The surface in question is a stretch of loop rich in glutamate and leucine, together with neighbouring strands and helical residues, on the putative Se/S carrier protein-like domain-containing protein from Olsenella. A nanobody covers it with its three CDR loops. Every structure and binding effect described here is predicted by computation, not measured.

Target: MAAQMRLVATFVSHFAAMRFRGLCQKAGWEVELMPVPRSLSSSCGTCASYVPGTAEELLPAGAKEDELELVARESKDGFEVVWRHEG

Starting nanobody: QVQLVESGGGVVQTGDSLMLSCTVSGHTSNINAMGWFRQTPRKQREFVAAIVIVPDATIYGNSVKGRFTVSRDNAKNMVYLRMNSLKPEDTAVYFCAVARLIRGPARNEEAYDYWGQGTQVTVSS

Predicted starting complex, target first:
Amino acid sequence: MAAQMRLVATFVSHFAAMRFRGLCQKAGWEVELMPVPRSLSSSCGTCASYVPGTAEELLPAGAKEDELELVARESKDGFEVVWRHEG
Amino acid sequence: QVQLVESGGGVVQTGDSLMLSCTVSGHTSNINAMGWFRQTPRKQREFVAAIVIVPDATIYGNSVKGRFTVSRDNAKNMVYLRMNSLKPEDTAVYFCAVARLIRGPARNEEAYDYWGQGTQVTVSS
């Protein structure tokens, strides 16, 4: 069985991080806002650590691409960026 | 802009196989999901199958699981749907869809950003 992963999302603003947390909470997903890890760059110092509800999902319904900077997967070697906003 | 063109539709007999293709063109970088939906004139669009690139997953609708296979060719920007053991109830217009960043379940049509015009599949009894 594939294990669900803990992901980290970074945001263009603190407001975007708070909105994202709300979306995860609405979906019933585990989520916590925390300081951005040193190994990731971000426009704001707050990121979301979260676990999607299924192994098939990446972001909660209602997420907006222009509010996100990146999504990374936690691994044994730190963080692996799995999606990054273009442009 | 992303443009999608489905092909491979046609008229076949019950029990036949058919492969649909979807050519994805335009600004195709950073596509995270590719899916197939189908619709008859009097019903809402039904989820058929999807590939989500991250997390790496392949999803099928219950009515087609075991009979249909979705696949992709990254180098050619192509998405395929191989349909085996076709039945009259598979008769529909089949649509290809893609999303740059999937949000929520891939089964939901709202998760997808771009859609093709569709290709007709008709399965005779």

Numbering runs sequentially along each chain rather than by an antibody scheme. All swaps are in the nanobody, and each mutant is compared with the working design, the best so far.

Problem. What do I102->L and A106->V do in CDR3?

Solution. The mutant is predicted to bind better and becomes the working design. I102 only grazes target L59, whereas L102 packs against target E57 and L58 and pairs its backbone with L59. V106 adds packing and a backbone hydrogen bond at target E56, where alanine has no steady contact. Either swap may help fasten CDR3 along this loop.

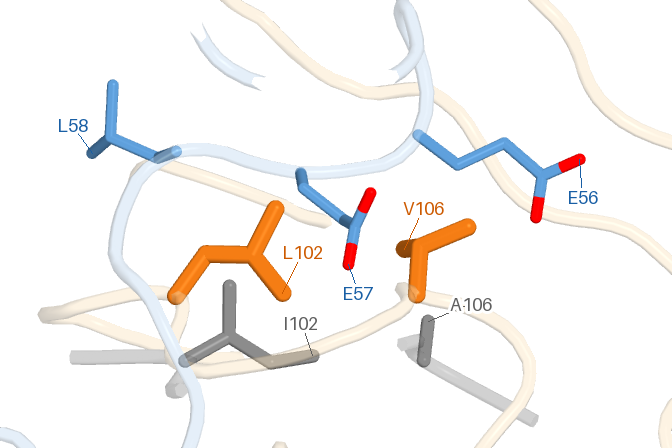
I102->L and A106->V near target E56, E57 and L58, with old side chains gray, new ones orange and target residues blue. Each close-up shows one of several predicted models, with close polar atoms joined by dashes; the text counts only contacts that most of the models share.

Problem. How does N30->L in CDR1 fare with P105->L in CDR3?

Solution. It underperforms in silico, with no reliable pose. N30 packs against target W83 and hydrogen-bonds to E86 and the R84 backbone, bonds a leucine side chain cannot make. P105 rests on target E57. Either swap could be responsible.

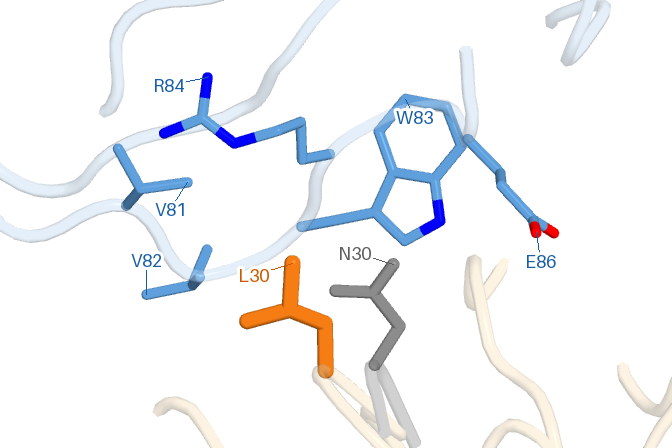
N30->L beside target W83, R84 and E86.

Problem. What follows from P55->E in CDR2 and R107->K in CDR3?

Solution. Predicted binding is much weaker, and the pose is uncertain. P55 lies against target M5, a greasy neighbour for a carboxylate. R107 forms a salt bridge with target E56, and lysine keeps the charge but may lack the right geometry.

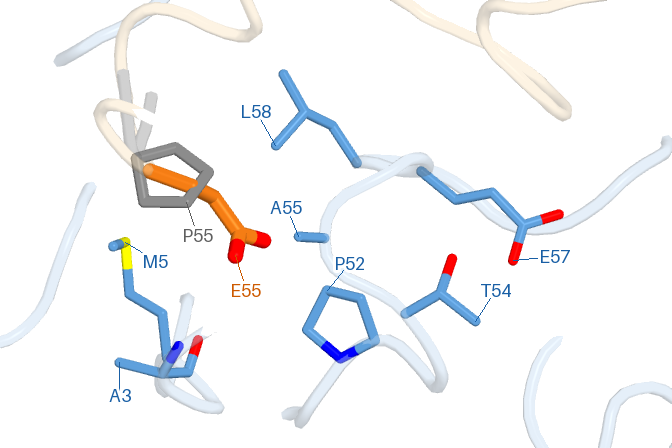
P55->E near target M5, P52 and A55.

Problem. Can the working design take N30->S and V106->I?

Solution. Predicted affinity is far lower, with no trustworthy placement. Serine may be too short for N30's bonds to target R84 and E86, or isoleucine may crowd the backbone pairing with target E56.

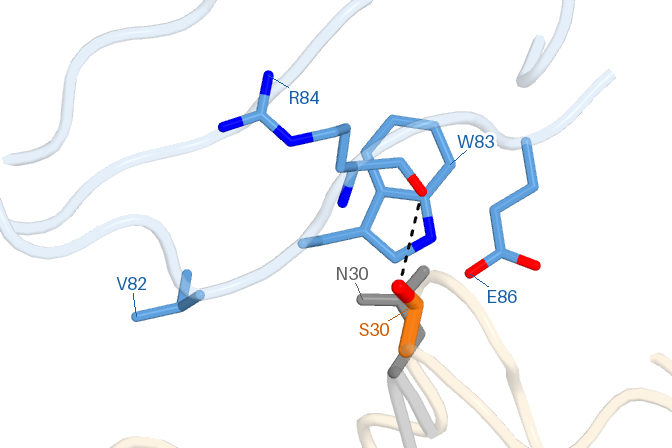
N30->S beside target W83, R84 and E86.

Problem. What about H27->Y in CDR1 with P55->F?

Solution. This mutant outperforms by a wide margin in silico, and both swaps are kept. Proline reaches only target M5, while F55 spreads across M5, L7, P52 and A55. Y27 merely brushes target E86, to which histidine hydrogen-bonds. Burial of the phenyl ring is thus the likelier cause, though it is not isolated.

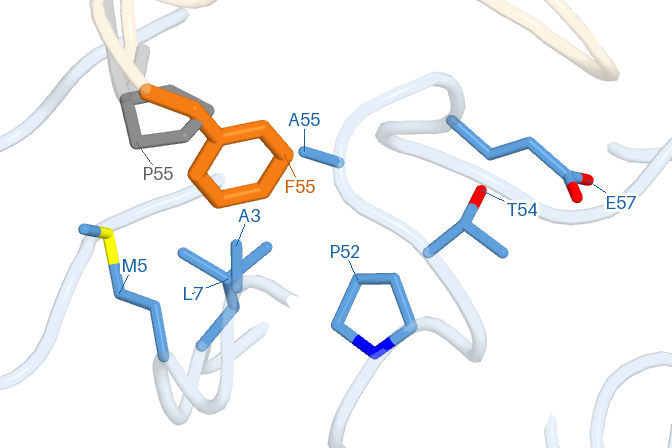
P55->F among target M5, L7, P52 and A55.

Problem. What happens with V54->Y in CDR2 and P105->Y?

Solution. The pair is predicted to impair binding severely, and no dependable pose emerges. V54 sits among target L58, R73 and V82, with its backbone bonded to R73, so a tyrosine may not fit. The replacement of P105 beside target E57 could also contribute.

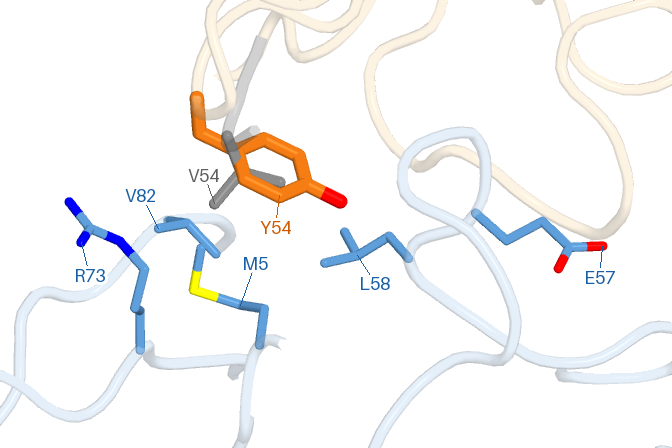
V54->Y near target L58, R73 and V82.

Problem. And P105->R alone?

Solution. Predicted affinity is higher, so the swap joins the working design. Arginine keeps proline's packing on target E57 and adds a salt bridge to it, the probable source of the gain. Elsewhere, Y27 hydrogen-bonds to target E86, while V54 loses its bond to target R73.

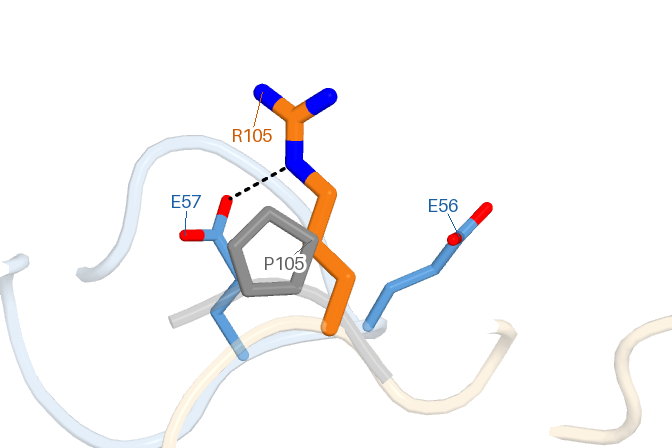
P105->R beside target E56 and E57.

Problem. How do L101->S, G104->K and R105->K change CDR3?

Solution. The mutant is predicted to bind worse. S101 trades packing on target L59 and W83 for a hydrogen bond to E65, and K104, like glycine, hardly meets the target. K105 still touches target E57 but lacks the salt bridge, suggesting that positive charge alone is not enough there.

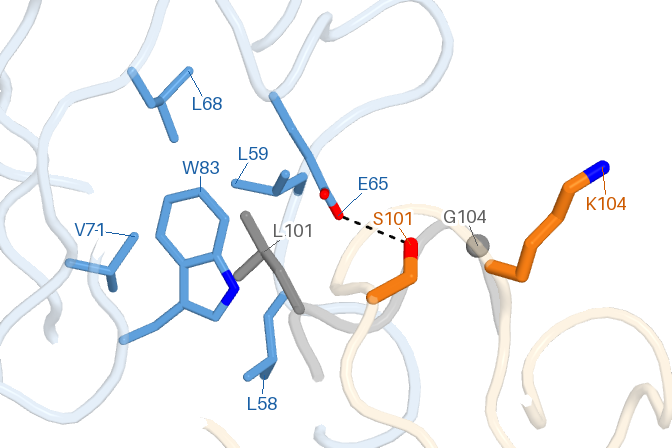
L101->S and G104->K near target L59, E65 and W83.

Problem. Where do L101->H, R103->H and D113->N, all in CDR3, lead?

Solution. Together they are predicted to improve binding, and all are carried forward. R103 only skims target E65, whereas H103 hydrogen-bonds to it through both backbone and side chain. H101 gives up leucine's packing on target L59 and W83, but L102 gains L59 and the R100 backbone bonds to W83. Position 113 makes no steady contact either way. The grip on E65 plausibly helps, although no swap can claim the credit alone.

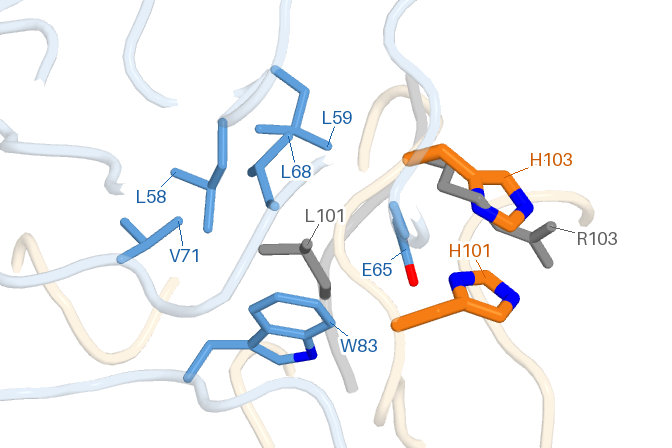
L101->H and R103->H near target L59, E65 and W83.

Problem. What is the effect of F55->L with L102->W?

Solution. Predicted binding is far weaker. L55 keeps target M5 and A55 but loses L7, P52 and L58. L102 lies among target L58, L59, V71 and W83, with its backbone bonded to E65, while W102 lies along E56, E57 and L58 instead. One side chain seems too small for its site and the other too large.

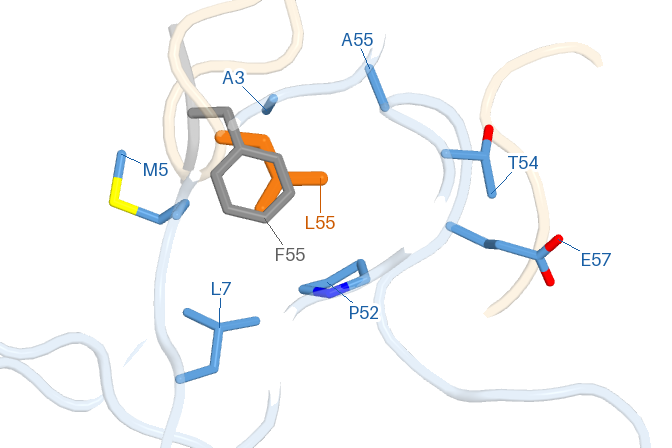
F55->L among target M5, L7, P52 and A55.

Problem. How about H101->N, G104->R and R107->Y?

Solution. This mutant underperforms badly in silico. Positions 101 and 104 remain marginal contacts. Y107 packs on target E56 but cannot form arginine's salt bridge, and H103 loses its backbone bond to target E65. Both losses may matter.

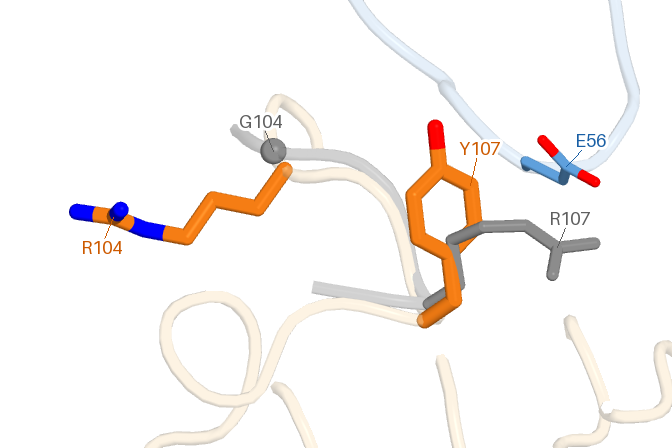
G104->R and R107->Y beside target E56.

Problem. What does F55->Y do by itself?

Solution. Predicted affinity is lower. Tyrosine gains a hydrogen bond to the target E57 backbone but loses contact with L7 and P52. The hydroxyl apparently draws the ring away from nonpolar packing that is worth more than the new bond.

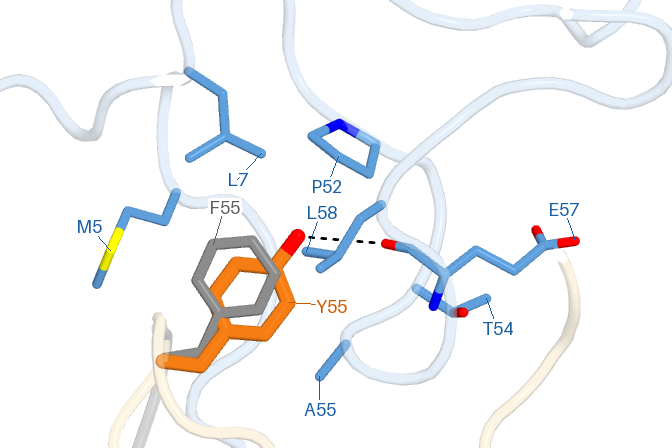
F55->Y among target L7, P52 and E57.

Problem. What if F55->Y comes with L102->I and H103->R?

Solution. The mutant is predicted to bind much worse. Y55 again misses target L7 and P52, while I102 retains leucine's contacts. R103 replaces histidine's hydrogen bonds to target E65 with a salt bridge. Since the drop exceeds that of F55->Y alone, the CDR3 swaps probably add to the cost.

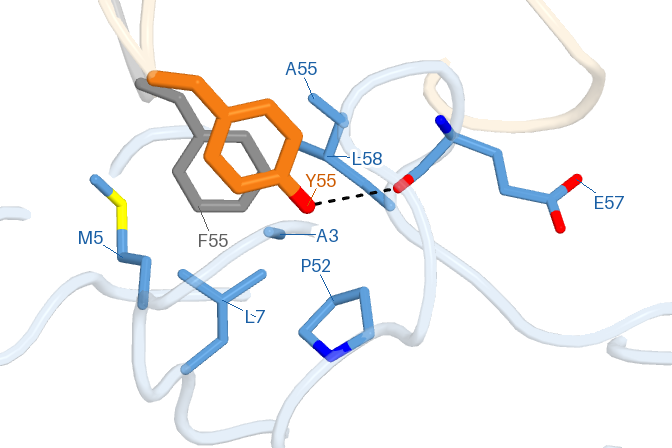
F55->Y near target A3, M5, E57 and L58.

Problem. What comes of S29->R in CDR1, V52->I in CDR2 and R105->S?

Solution. Predicted binding weakens greatly. R29 loses serine's hydrogen bond to target E86, and position 52 stays peripheral. S105 hydrogen-bonds to target E56 but gives up the E57 salt bridge, and F55 slips off target L7. The blame may be shared.

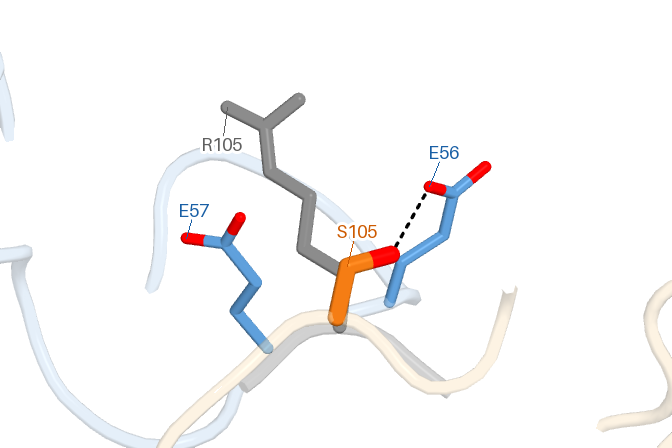
R105->S beside target E56 and E57.

Problem. How do F55->I, H101->R and L102->F compare?

Solution. They are predicted to impair binding sharply. I55 falls short of target L7 and P52, R101 scarcely touches target E65, and F102 keeps leucine's partners. The R100 backbone also loses target W83. Reduced packing at 55 is a likely contributor.

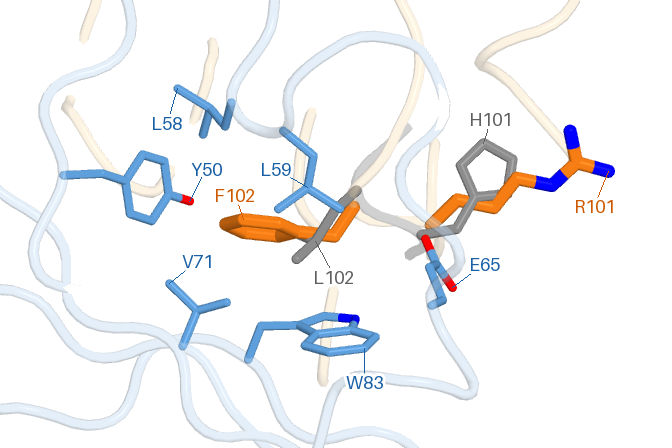
L102->F and H101->R near target L59, E65, V71 and W83.

Problem. What does R100->S do in CDR3?

Solution. It underperforms in silico. Arginine's salt bridge to target E86 and backbone bond to W83 both disappear, and Y27 lets go of E86 too. The long, positive side chain appears to support this whole corner of the interface.

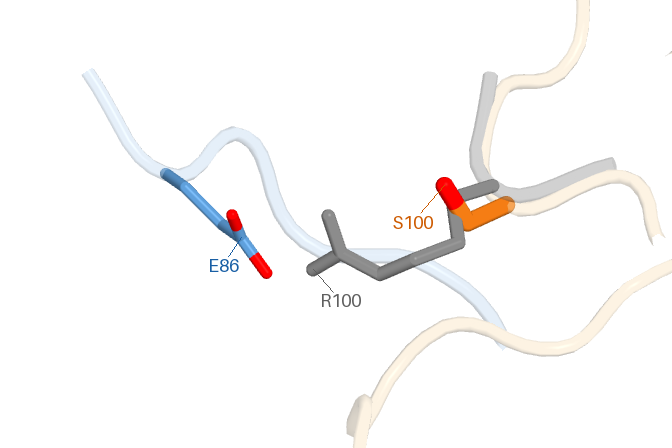
R100->S beside target E86.

Problem. What is the result of Y27->D with H101->N?

Solution. Predicted affinity is lower. N101 gains on histidine, packing against target W83 and hydrogen-bonding to it and the R84 backbone, but the nearby bonds of N30 and R100 to those residues are lost. D27 leaves target E86, as might be expected of like charges.

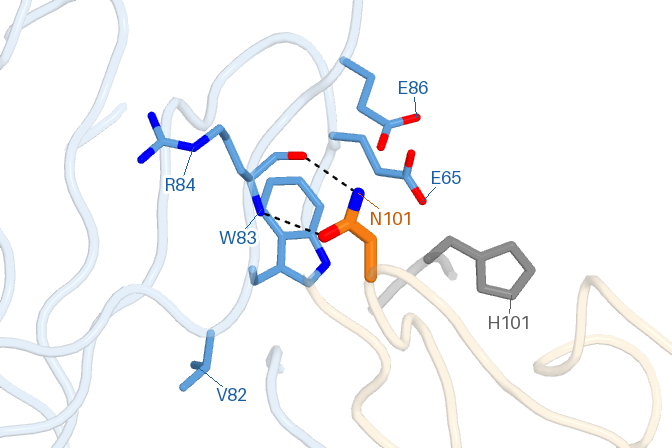
H101->N near target W83, R84 and E86.

The best design overall carries H27->Y, P55->F, L101->H, I102->L, R103->H, P105->R, A106->V and D113->N. It is predicted to bind far better than the starting nanobody, with a confidently modelled interface.

Final nanobody: QVQLVESGGGVVQTGDSLMLSCTVSGYTSNINAMGWFRQTPRKQREFVAAIVIVFDATIYGNSVKGRFTVSRDNAKNMVYLRMNSLKPEDTAVYFCAVARHLHGRVRNEEAYNYWGQGTQVTVSS

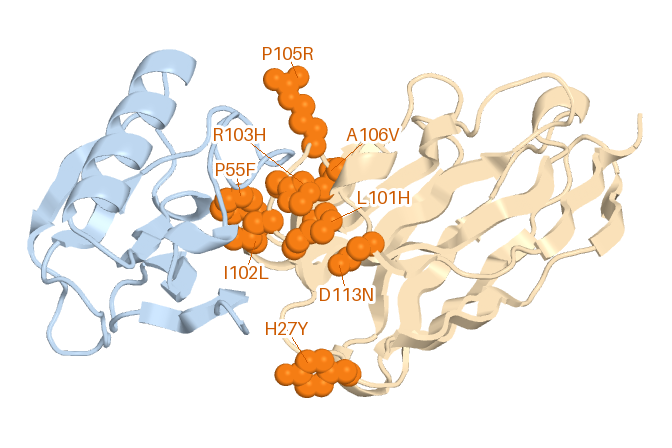
The whole final complex, with the target pale blue, the nanobody pale orange and side chains that differ from the start as orange spheres.

For this target, the predictions favor nonpolar anchors flanked by partners for its glutamates. Nanobody position 55 does best with phenylalanine, which reaches target L7 and P52. Leucine at 102 suits target L58, L59, V71 and W83, with compact valines at 54 and 106. Arginines at 100, 105 and 107 pair with target E86, E57 and E56 respectively. H103 hydrogen-bonds to target E65, Y27 and S29 to E86, and N30 to the R84 backbone.

The predictions argue against a hydroxyl on the ring at 55 and against shortening R100. Less firmly, because the swaps come in groups, they disfavor acids at 27 or 55, aliphatic residues at 55, large rings at 54 or 102, and replacing N30, R105 or R107, even with similar side chains.